The binder covers a patch of its target where β-strands run alongside a helix, with a loop at one edge. The strands offer aromatic side chains and backbone groups that can accept or donate hydrogen bonds, while the helix presents a mostly hydrophobic face with an acidic spot. The target is a HicB family antitoxin of a type II toxin-antitoxin system from Actinomycetes, or possibly one domain of it, and the binder is a nanobody.

Target sequence: MVVGRPTYTALASRDGRWWLIRVPGLGHNPEDGIYTQARKRADIEPMARELIALCLEVAMDSFDVQVELPGRS

Starting nanobody: QVQLVESGGGLVQAGGSLRLSCAASRRISRSLTIAWFRQAPGKEREFVAKITWLNGRTTYGDSVKGRFTISRDNAEYLVYLQMDSLKPEDTAVYYCAASDVYLRDDDEGFFDYWGQGTQVTVSS

Predicted starting complex, target first:
């Protein structure tokens, strides 16, 4: 039996001069998610990946991250 | 609204130690980042140390590495700054600051909540 790589969703939105990044379903209150921020759009995925790895105590390369901007299809 | 309260400041002789405490009025988030900044008279505010709630990761300013230790009480949202081998140049008002999110950076502009500050004076 093979278990596939998990994929986590990172929701990113502008919060003034910064990007606010939320990863739902993780943390002490899974409904609230865990949060970080990034200065530039290009930093969103790296920051989300770091946040997830720290929260779950897993290797940075053991999962995939899908960045989503609310209001896009 | 979060209120941060610093305590433990005072007067100490060079080479001595002090332990500062920072208490949050309520739980903020699991992503919480808490930091200490300091400002000496006539100088810009300087990053001292920070700790992230998620995993207890700590970061220190170059001027305090090896002498200061930041730690937390996981259950209480209390943060401590143990200051050892104090020098007269450590004299400053020390501020506790917090953000609702995990922060890699130490720029004070990322912190939304600030305490009123506690004075630390190190005499020769």

All structures here are computed, and every outcome reflects a predicted score for the interface, not a measurement. Each step mutates the template, meaning the best design so far. Numbering runs sequentially along each chain, without an antibody scheme, and residues belong to the binder unless marked as the target's.

## Step 1: position 101

The mutation is V to G at position 101, in CDR3. The starting nanobody has no reliable placement on the target, so the valine has no assignable partners. Computed binding goes down. The variant cannot be placed either, leaving no contacts to explain the loss.

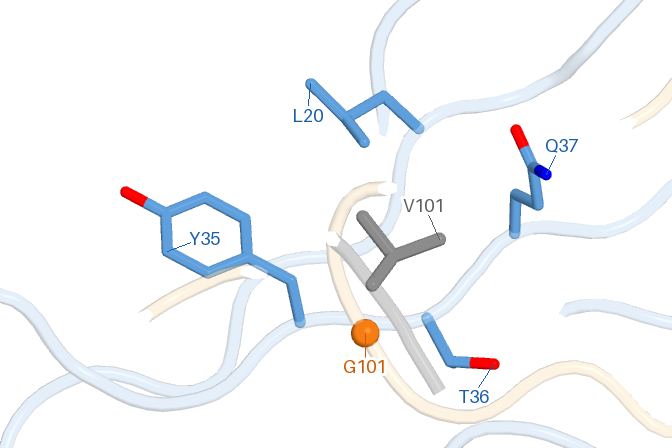
V to G at position 101, with the old side chain in gray, the new residue in orange and target L20, Y35, T36 and Q37 in blue. In every panel, a dashed line is a polar contact in that particular model; the description keeps to bonds found in a majority of the models.

## Step 2: position 100

D to T at position 100 removes a negative charge from CDR3, again at a residue with no known partners. The variant is inferior by the score. Its docking remains uncertain, so the cause is unclear, and the starting design stays the template.

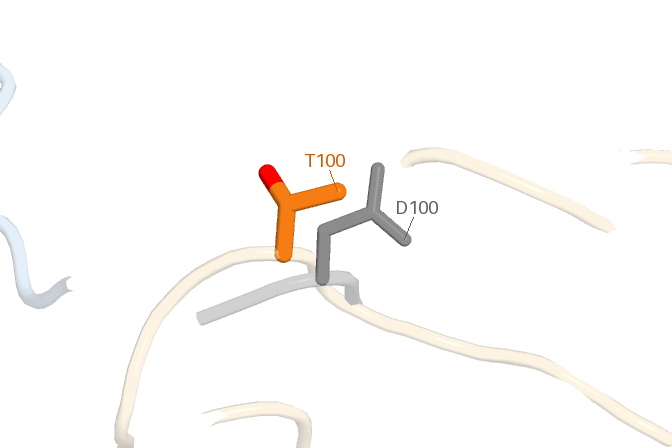
D to T at position 100, with no target residue near enough to draw.

## Step 3: positions 27 and 109

R to K at position 27, in CDR1, comes with G to E at position 109, in CDR3. Neither old residue has defined contacts. The modelled interaction gets much stronger, and this variant becomes the template.

E109 forms salt bridges with target R17 and R39 and rests against target W18, while K27 finds no consistent partner. An acid meeting a basic patch is a plausible cause, although neither mutation is tested alone.

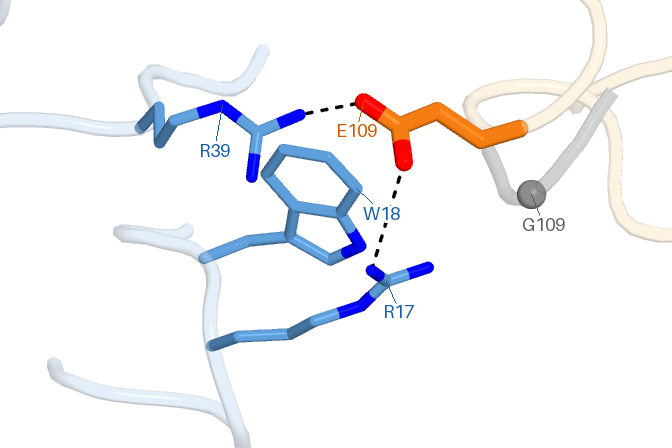
G to E at position 109, with target R17, W18 and R39.

## Step 4: positions 100, 104 and 108

CDR3 receives D to E at position 100, R to G at position 104 and E to R at position 108. Of these, only R104 steadily engages the target, lying against its helix residues M47 and E50 and pairing with the latter's charge. Computed binding goes down sharply, and the variant has no dependable placement. Losing the salt bridge is a likely cause, though the other mutations may disturb the loop.

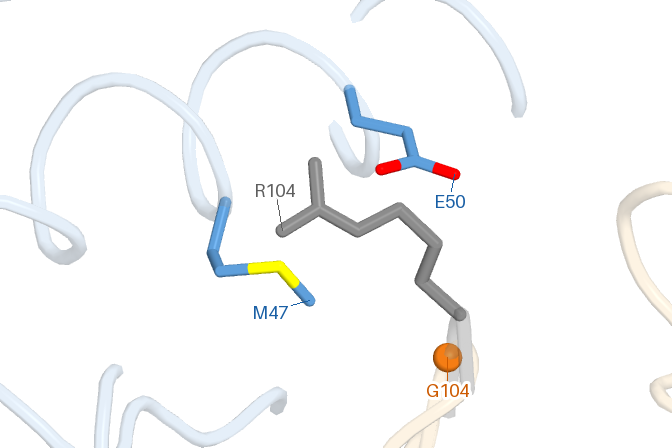
R to G at position 104, with target M47 and E50.

## Step 5: positions 30 and 54

This step combines R to K at position 30, in CDR1, with L to S at position 54, in CDR2. R30 touches and hydrogen-bonds to target H28, and the binder's L54 nestles against target I34, L54 and C55. The pair is predicted to weaken binding greatly, and no clear binding mode remains. A small, polar serine probably cannot cover that hydrophobic patch as leucine does, but the lysine's share is unknown.

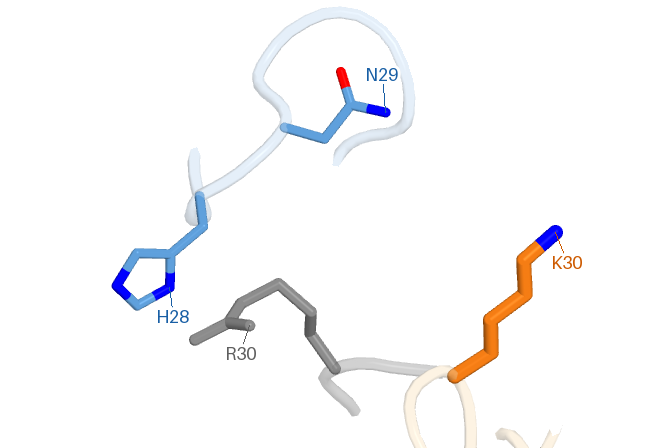
R to K at position 30, overlaid on the template's pose, with target H28 and N29.

## Step 6: positions 31, 54 and 102

The mutations are S to K at position 31, L to G at position 54 and Y to N at position 102, one in each CDR. S31 sits against target Y35 and hydrogen-bonds to its backbone, while binder L54 covers the hydrophobic patch. Y102 makes main-chain hydrogen bonds to target Y35 and T36, fits among target T36, M47, E50, L51 and L54, and hydrogen-bonds to that glutamate.

The variant is far inferior by the score and cannot be docked reliably. Disrupting contacts in all three loops probably removes too much of the interface.

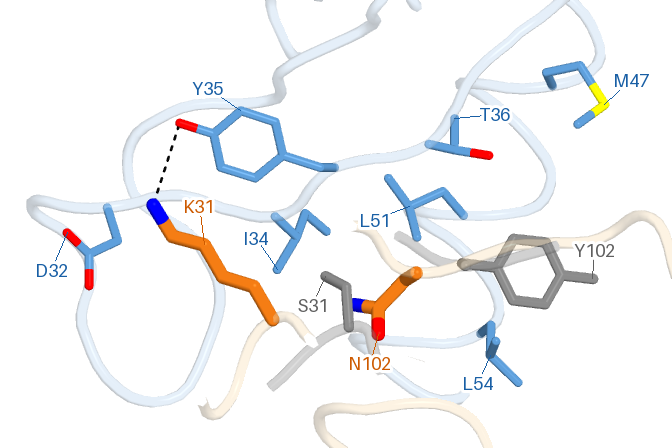
Y to N at position 102 and S to K at position 31, with target residues including Y35, T36, M47, L51 and L54.

## Step 7: position 30

R to S at position 30 shortens the CDR1 residue that leans on and hydrogen-bonds to target H28. Computed binding goes up, and the serine enters the template.

S30 only grazes target H28, G33 and I34, so added contact does not explain the gain. A small residue may let CDR1 settle beside the target loop without having to immobilize a long, flexible arginine.

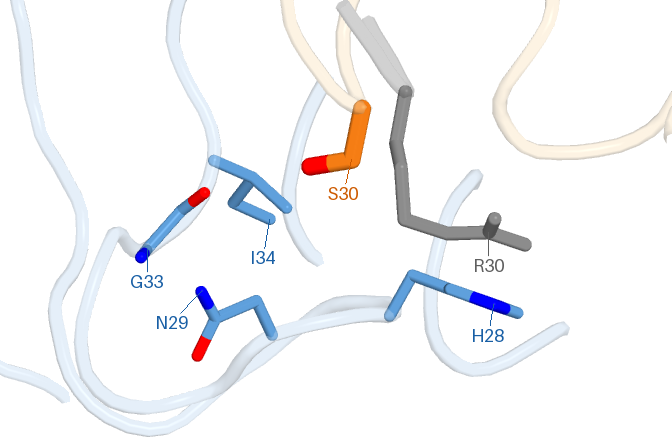
R to S at position 30, with target H28, N29, G33 and I34.

## Step 8: position 110

F to L at position 110 replaces a CDR3 ring that lies against target W18 and R39. Predicted binding is essentially unchanged, and the template keeps phenylalanine. Leucine still reaches target W18 but not R39, suggesting that a nonaromatic hydrophobic side chain is enough here.

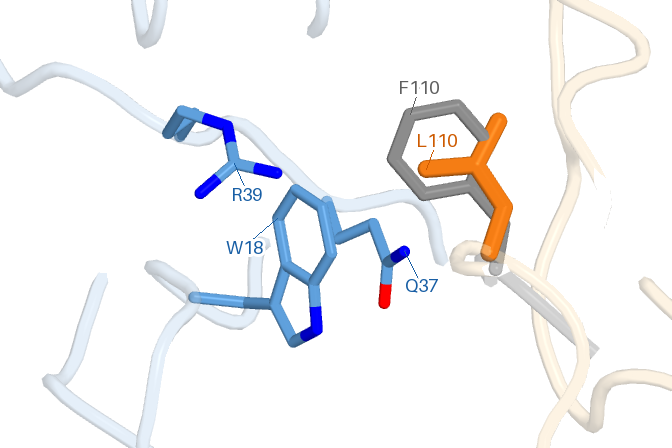
F to L at position 110, with target W18, Q37 and R39.

## Step 9: positions 28, 53 and 101

Here I to L at position 28 (CDR1) and W to S at position 53 (CDR2) accompany V to R at position 101. I28 and W53 have no lasting target contacts, whereas V101 lies along target Y35, T36 and Q37. The modelled interaction gets weaker.

R101 keeps the valine's partners, touches target L20, hydrogen-bonds to target Q37 and forms a salt bridge with target D15. S53 brushes target H28, L28 stays uninvolved, and S30 gains backbone hydrogen bonds to the target loop. However, E109 and F110 lose target R39, and R104 loses its packing against target E50. These mixed changes do not settle the cause; removing the bulky tryptophan may also alter the binder's loops.

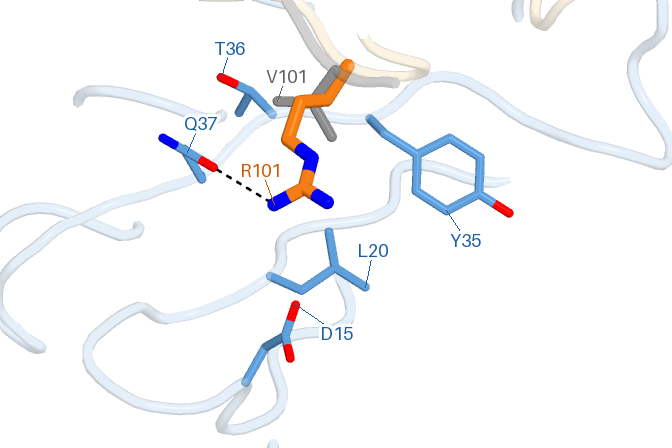
V to R at position 101, with target D15, L20, Y35, T36 and Q37.

## Step 10: positions 31, 102 and 110

S to K at position 31 and Y to N at position 102 now come with F to L at position 110. The old residues respectively contact target Y35, the junction of strand and helix, and target W18 and R39. Computed binding falls steeply, leaving no trustworthy pose. Since leucine at 110 is tolerated alone, the damage probably comes from position 31, position 102 or both.

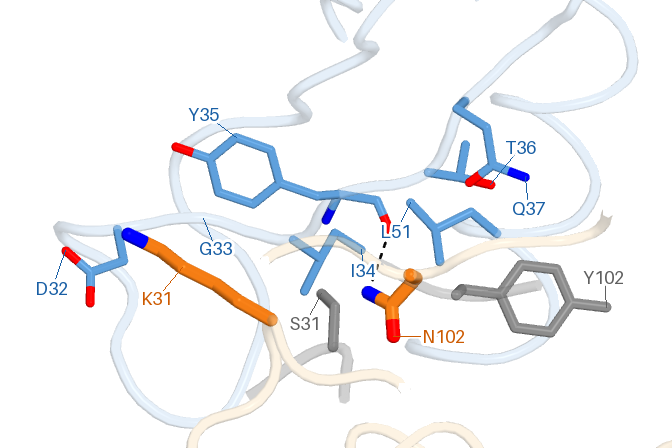
Y to N at position 102 and S to K at position 31, with target residues including I34, Y35, T36 and L51.

## Step 11: positions 55, 100 and 104

The step makes N to M at position 55 (CDR2), D to S at position 100 and R to G at position 104. N55 and D100 only skim target L54 and Y35, respectively, while R104 holds its salt bridge to target E50. The result is far inferior by the score, with no settled placement. The resemblance to step 4 points toward R104, but both steps also replace D100.

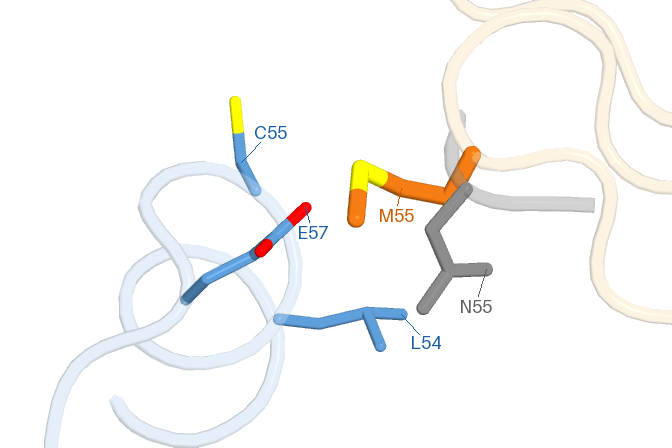
N to M at position 55, with target L54, C55 and E57.

## Step 12: positions 31, 104 and 109

This variant carries S to M at position 31, R to Y at position 104 and E to W at position 109. In the template, S31 bonds to the backbone of target Y35, R104 pairs with target E50, and E109 pairs with target R17 and R39. The modelled interaction gets much weaker, and the docking becomes uncertain. Bulky, uncharged replacements presumably cannot reproduce these polar contacts and may crowd the interface.

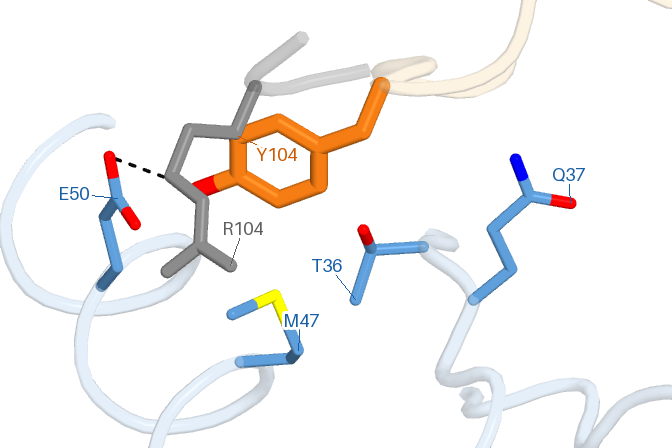
R to Y at position 104, with target T36, Q37, M47 and E50.

## Step 13: position 28

I to L at position 28 is made alone, at a residue with no regular target partner. Computed binding holds about level, and isoleucine stays. Leucine makes no stable contact either, which suggests that the loss in step 9 arises from the other mutations there.

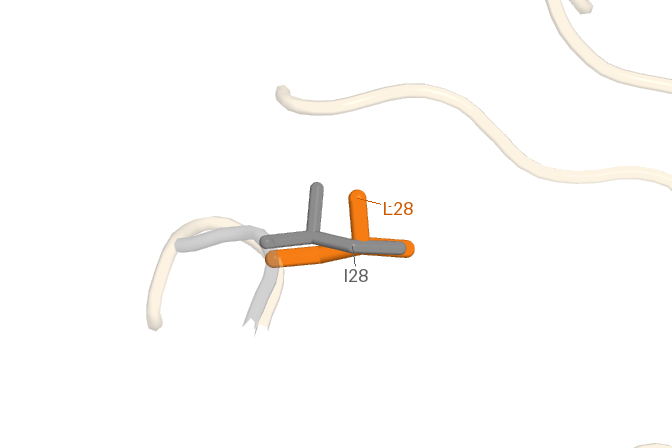
I to L at position 28, with no target residue close enough to show.

## Step 14: position 31

S to G at position 31 removes the small side chain at target Y35, where serine provides packing and a hydrogen bond to the backbone. This alone is predicted to weaken binding greatly. G31 keeps no persistent contact with the target. The serine's close polar fit probably anchors CDR1, and glycine may also loosen the loop.

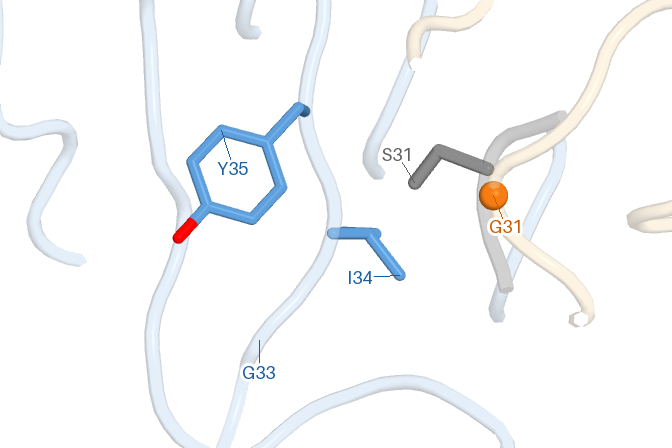
S to G at position 31, with target G33, I34 and Y35.

## Step 15: positions 100, 101 and 109

CDR3 takes D to E at position 100, V to F at position 101 and E to G at position 109. D100 lightly touches target Y35, V101 follows the target strand from Y35 to Q37, and E109 engages target R17, W18 and R39. Computed binding goes down by a wide margin.

E100 still only grazes target Y35, F101 adds target L20 to the valine's partners, and CDR1 gains contacts, but G109 disengages. The extra packing apparently cannot offset lost charge pairing or strain from the larger side chains.

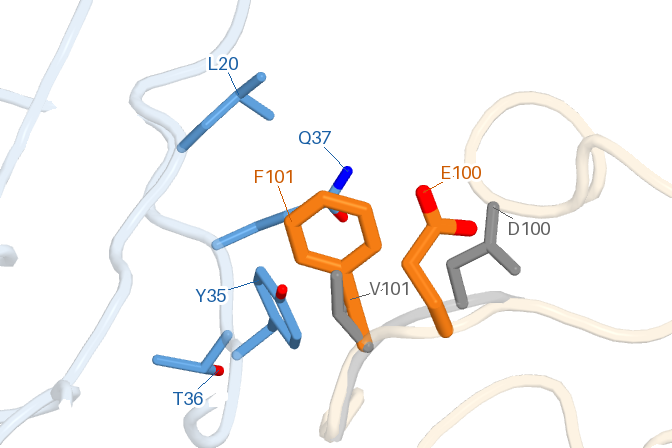
V to F at position 101 and D to E at position 100, with target L20, Y35, T36 and Q37.

## Step 16: positions 101 and 109

V to G at position 101 and E to G at position 109 strip the side chains facing the target's strand and basic patch. The variant is inferior by the score.

G101 retains faint contact with target Y35 and T36, and G109 with target W18, while CDR1 again gains contacts. Lost packing and salt bridges probably explain the decline. It is milder than in step 15, suggesting that glycine at 109 is not the whole cause there.

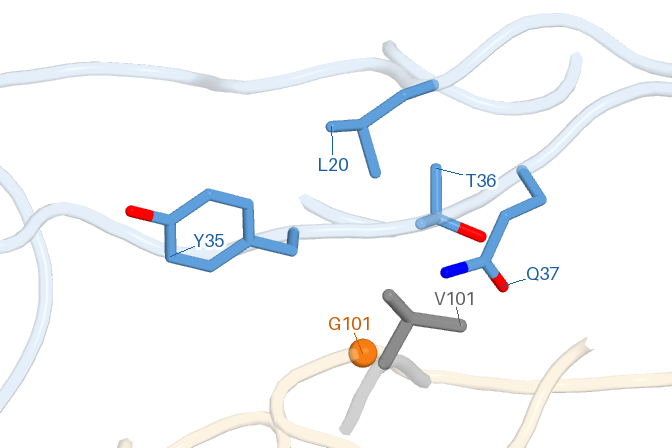
V to G at position 101, with target L20, Y35, T36 and Q37.

## Step 17: positions 31 and 109

S to D at position 31 alters the residue bonded to the backbone of target Y35, and E to D at position 109 shortens the acid at target R17, W18 and R39. The modelled interaction becomes far weaker.

D31 keeps the hydrogen bond but rests on target I34 instead of Y35, and D109 reaches only target R17. A charge beside the target backbone may be costly, as may the shorter reach at 109.

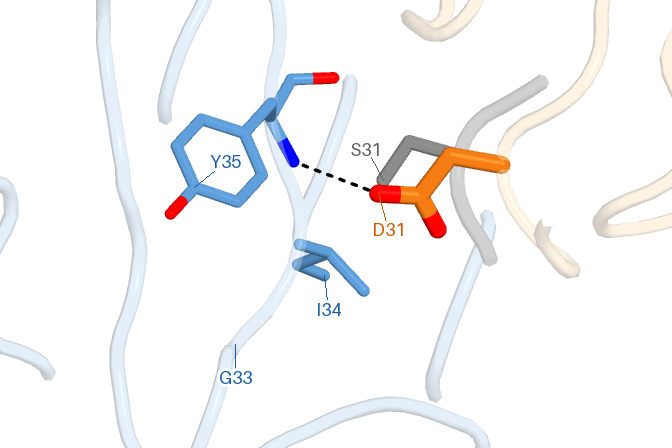
S to D at position 31, with target G33, I34 and Y35.

## Step 18: positions 101, 105 and 106

V to R at position 101 joins D to E at position 105 and D to S at position 106, all in CDR3. V101 contacts target Y35, T36 and Q37, while neither aspartate has a steady partner. The variant is superior by the score and becomes the template.

R101 lies on target Y35 and T36, E105 reaches target W18, and both hydrogen-bond to target Q37. S106 remains free, while S30 and S31 gain contacts. E109 loses its salt bridges, and R104 its packing on target E50. The new bonds around target Q37 may outweigh those losses, but given step 9, any benefit of R101 probably depends on context.

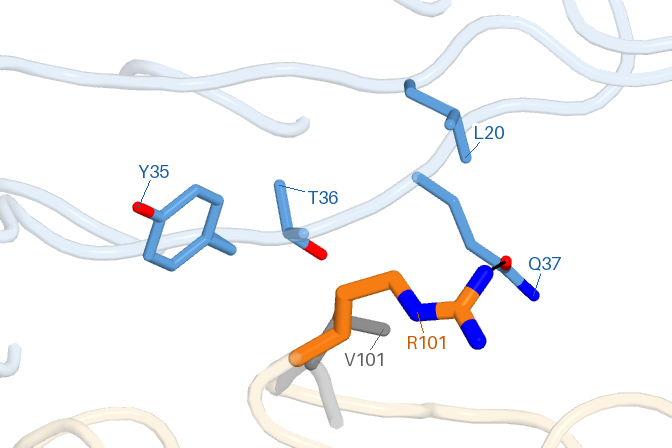
V to R at position 101, with target L20, Y35, T36 and Q37.

## What the target favors

The best design comes from step 18 and is far superior to the start by the score, with a confidently predicted interface. It carries K27, S30, R101, E105, S106 and E109.

Final nanobody: QVQLVESGGGLVQAGGSLRLSCAASRKISSSLTIAWFRQAPGKEREFVAKITWLNGRTTYGDSVKGRFTISRDNAEYLVYLQMDSLKPEDTAVYYCAASDRYLRESDEEFFDYWGQGTQVTVSS

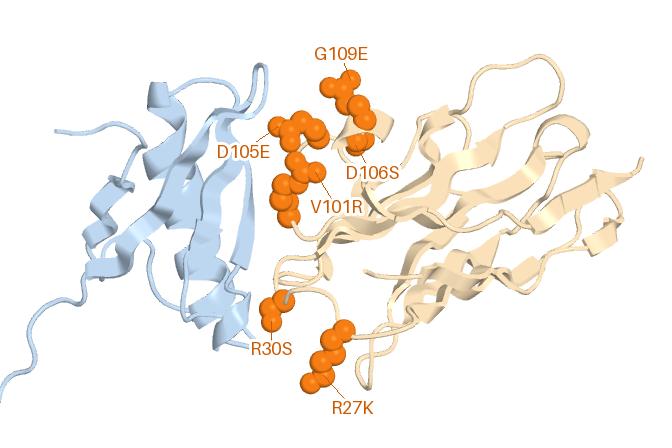
The final complex, with the target in pale blue, the binder in pale orange and side chains that differ from the start as orange spheres.

The predictions favor a binder that grips the target strand from I34 to Q37 together with the neighboring helix. Tyrosine at 102 spans both, arginine at 104 pairs with target E50, and leucine at 54 covers target L54 and C55, although these positions are only ever mutated alongside others. The clearest preference is for a small, neutral hydrogen-bonding serine at 31. Serine also outperforms arginine at 30.

Around target Q37 and W18, the models favor long polar side chains at 101 and 105 in combination, and a hydrophobic residue at 110. Glutamate at 109 accompanies the largest gain, though its salt bridges are absent from the final model. The predictions argue against glycine, bulk or charge at 31, glycine at 101, and combinations that shrink residues 54 or 102, remove the positive charge at 104 or replace the glutamate at 109.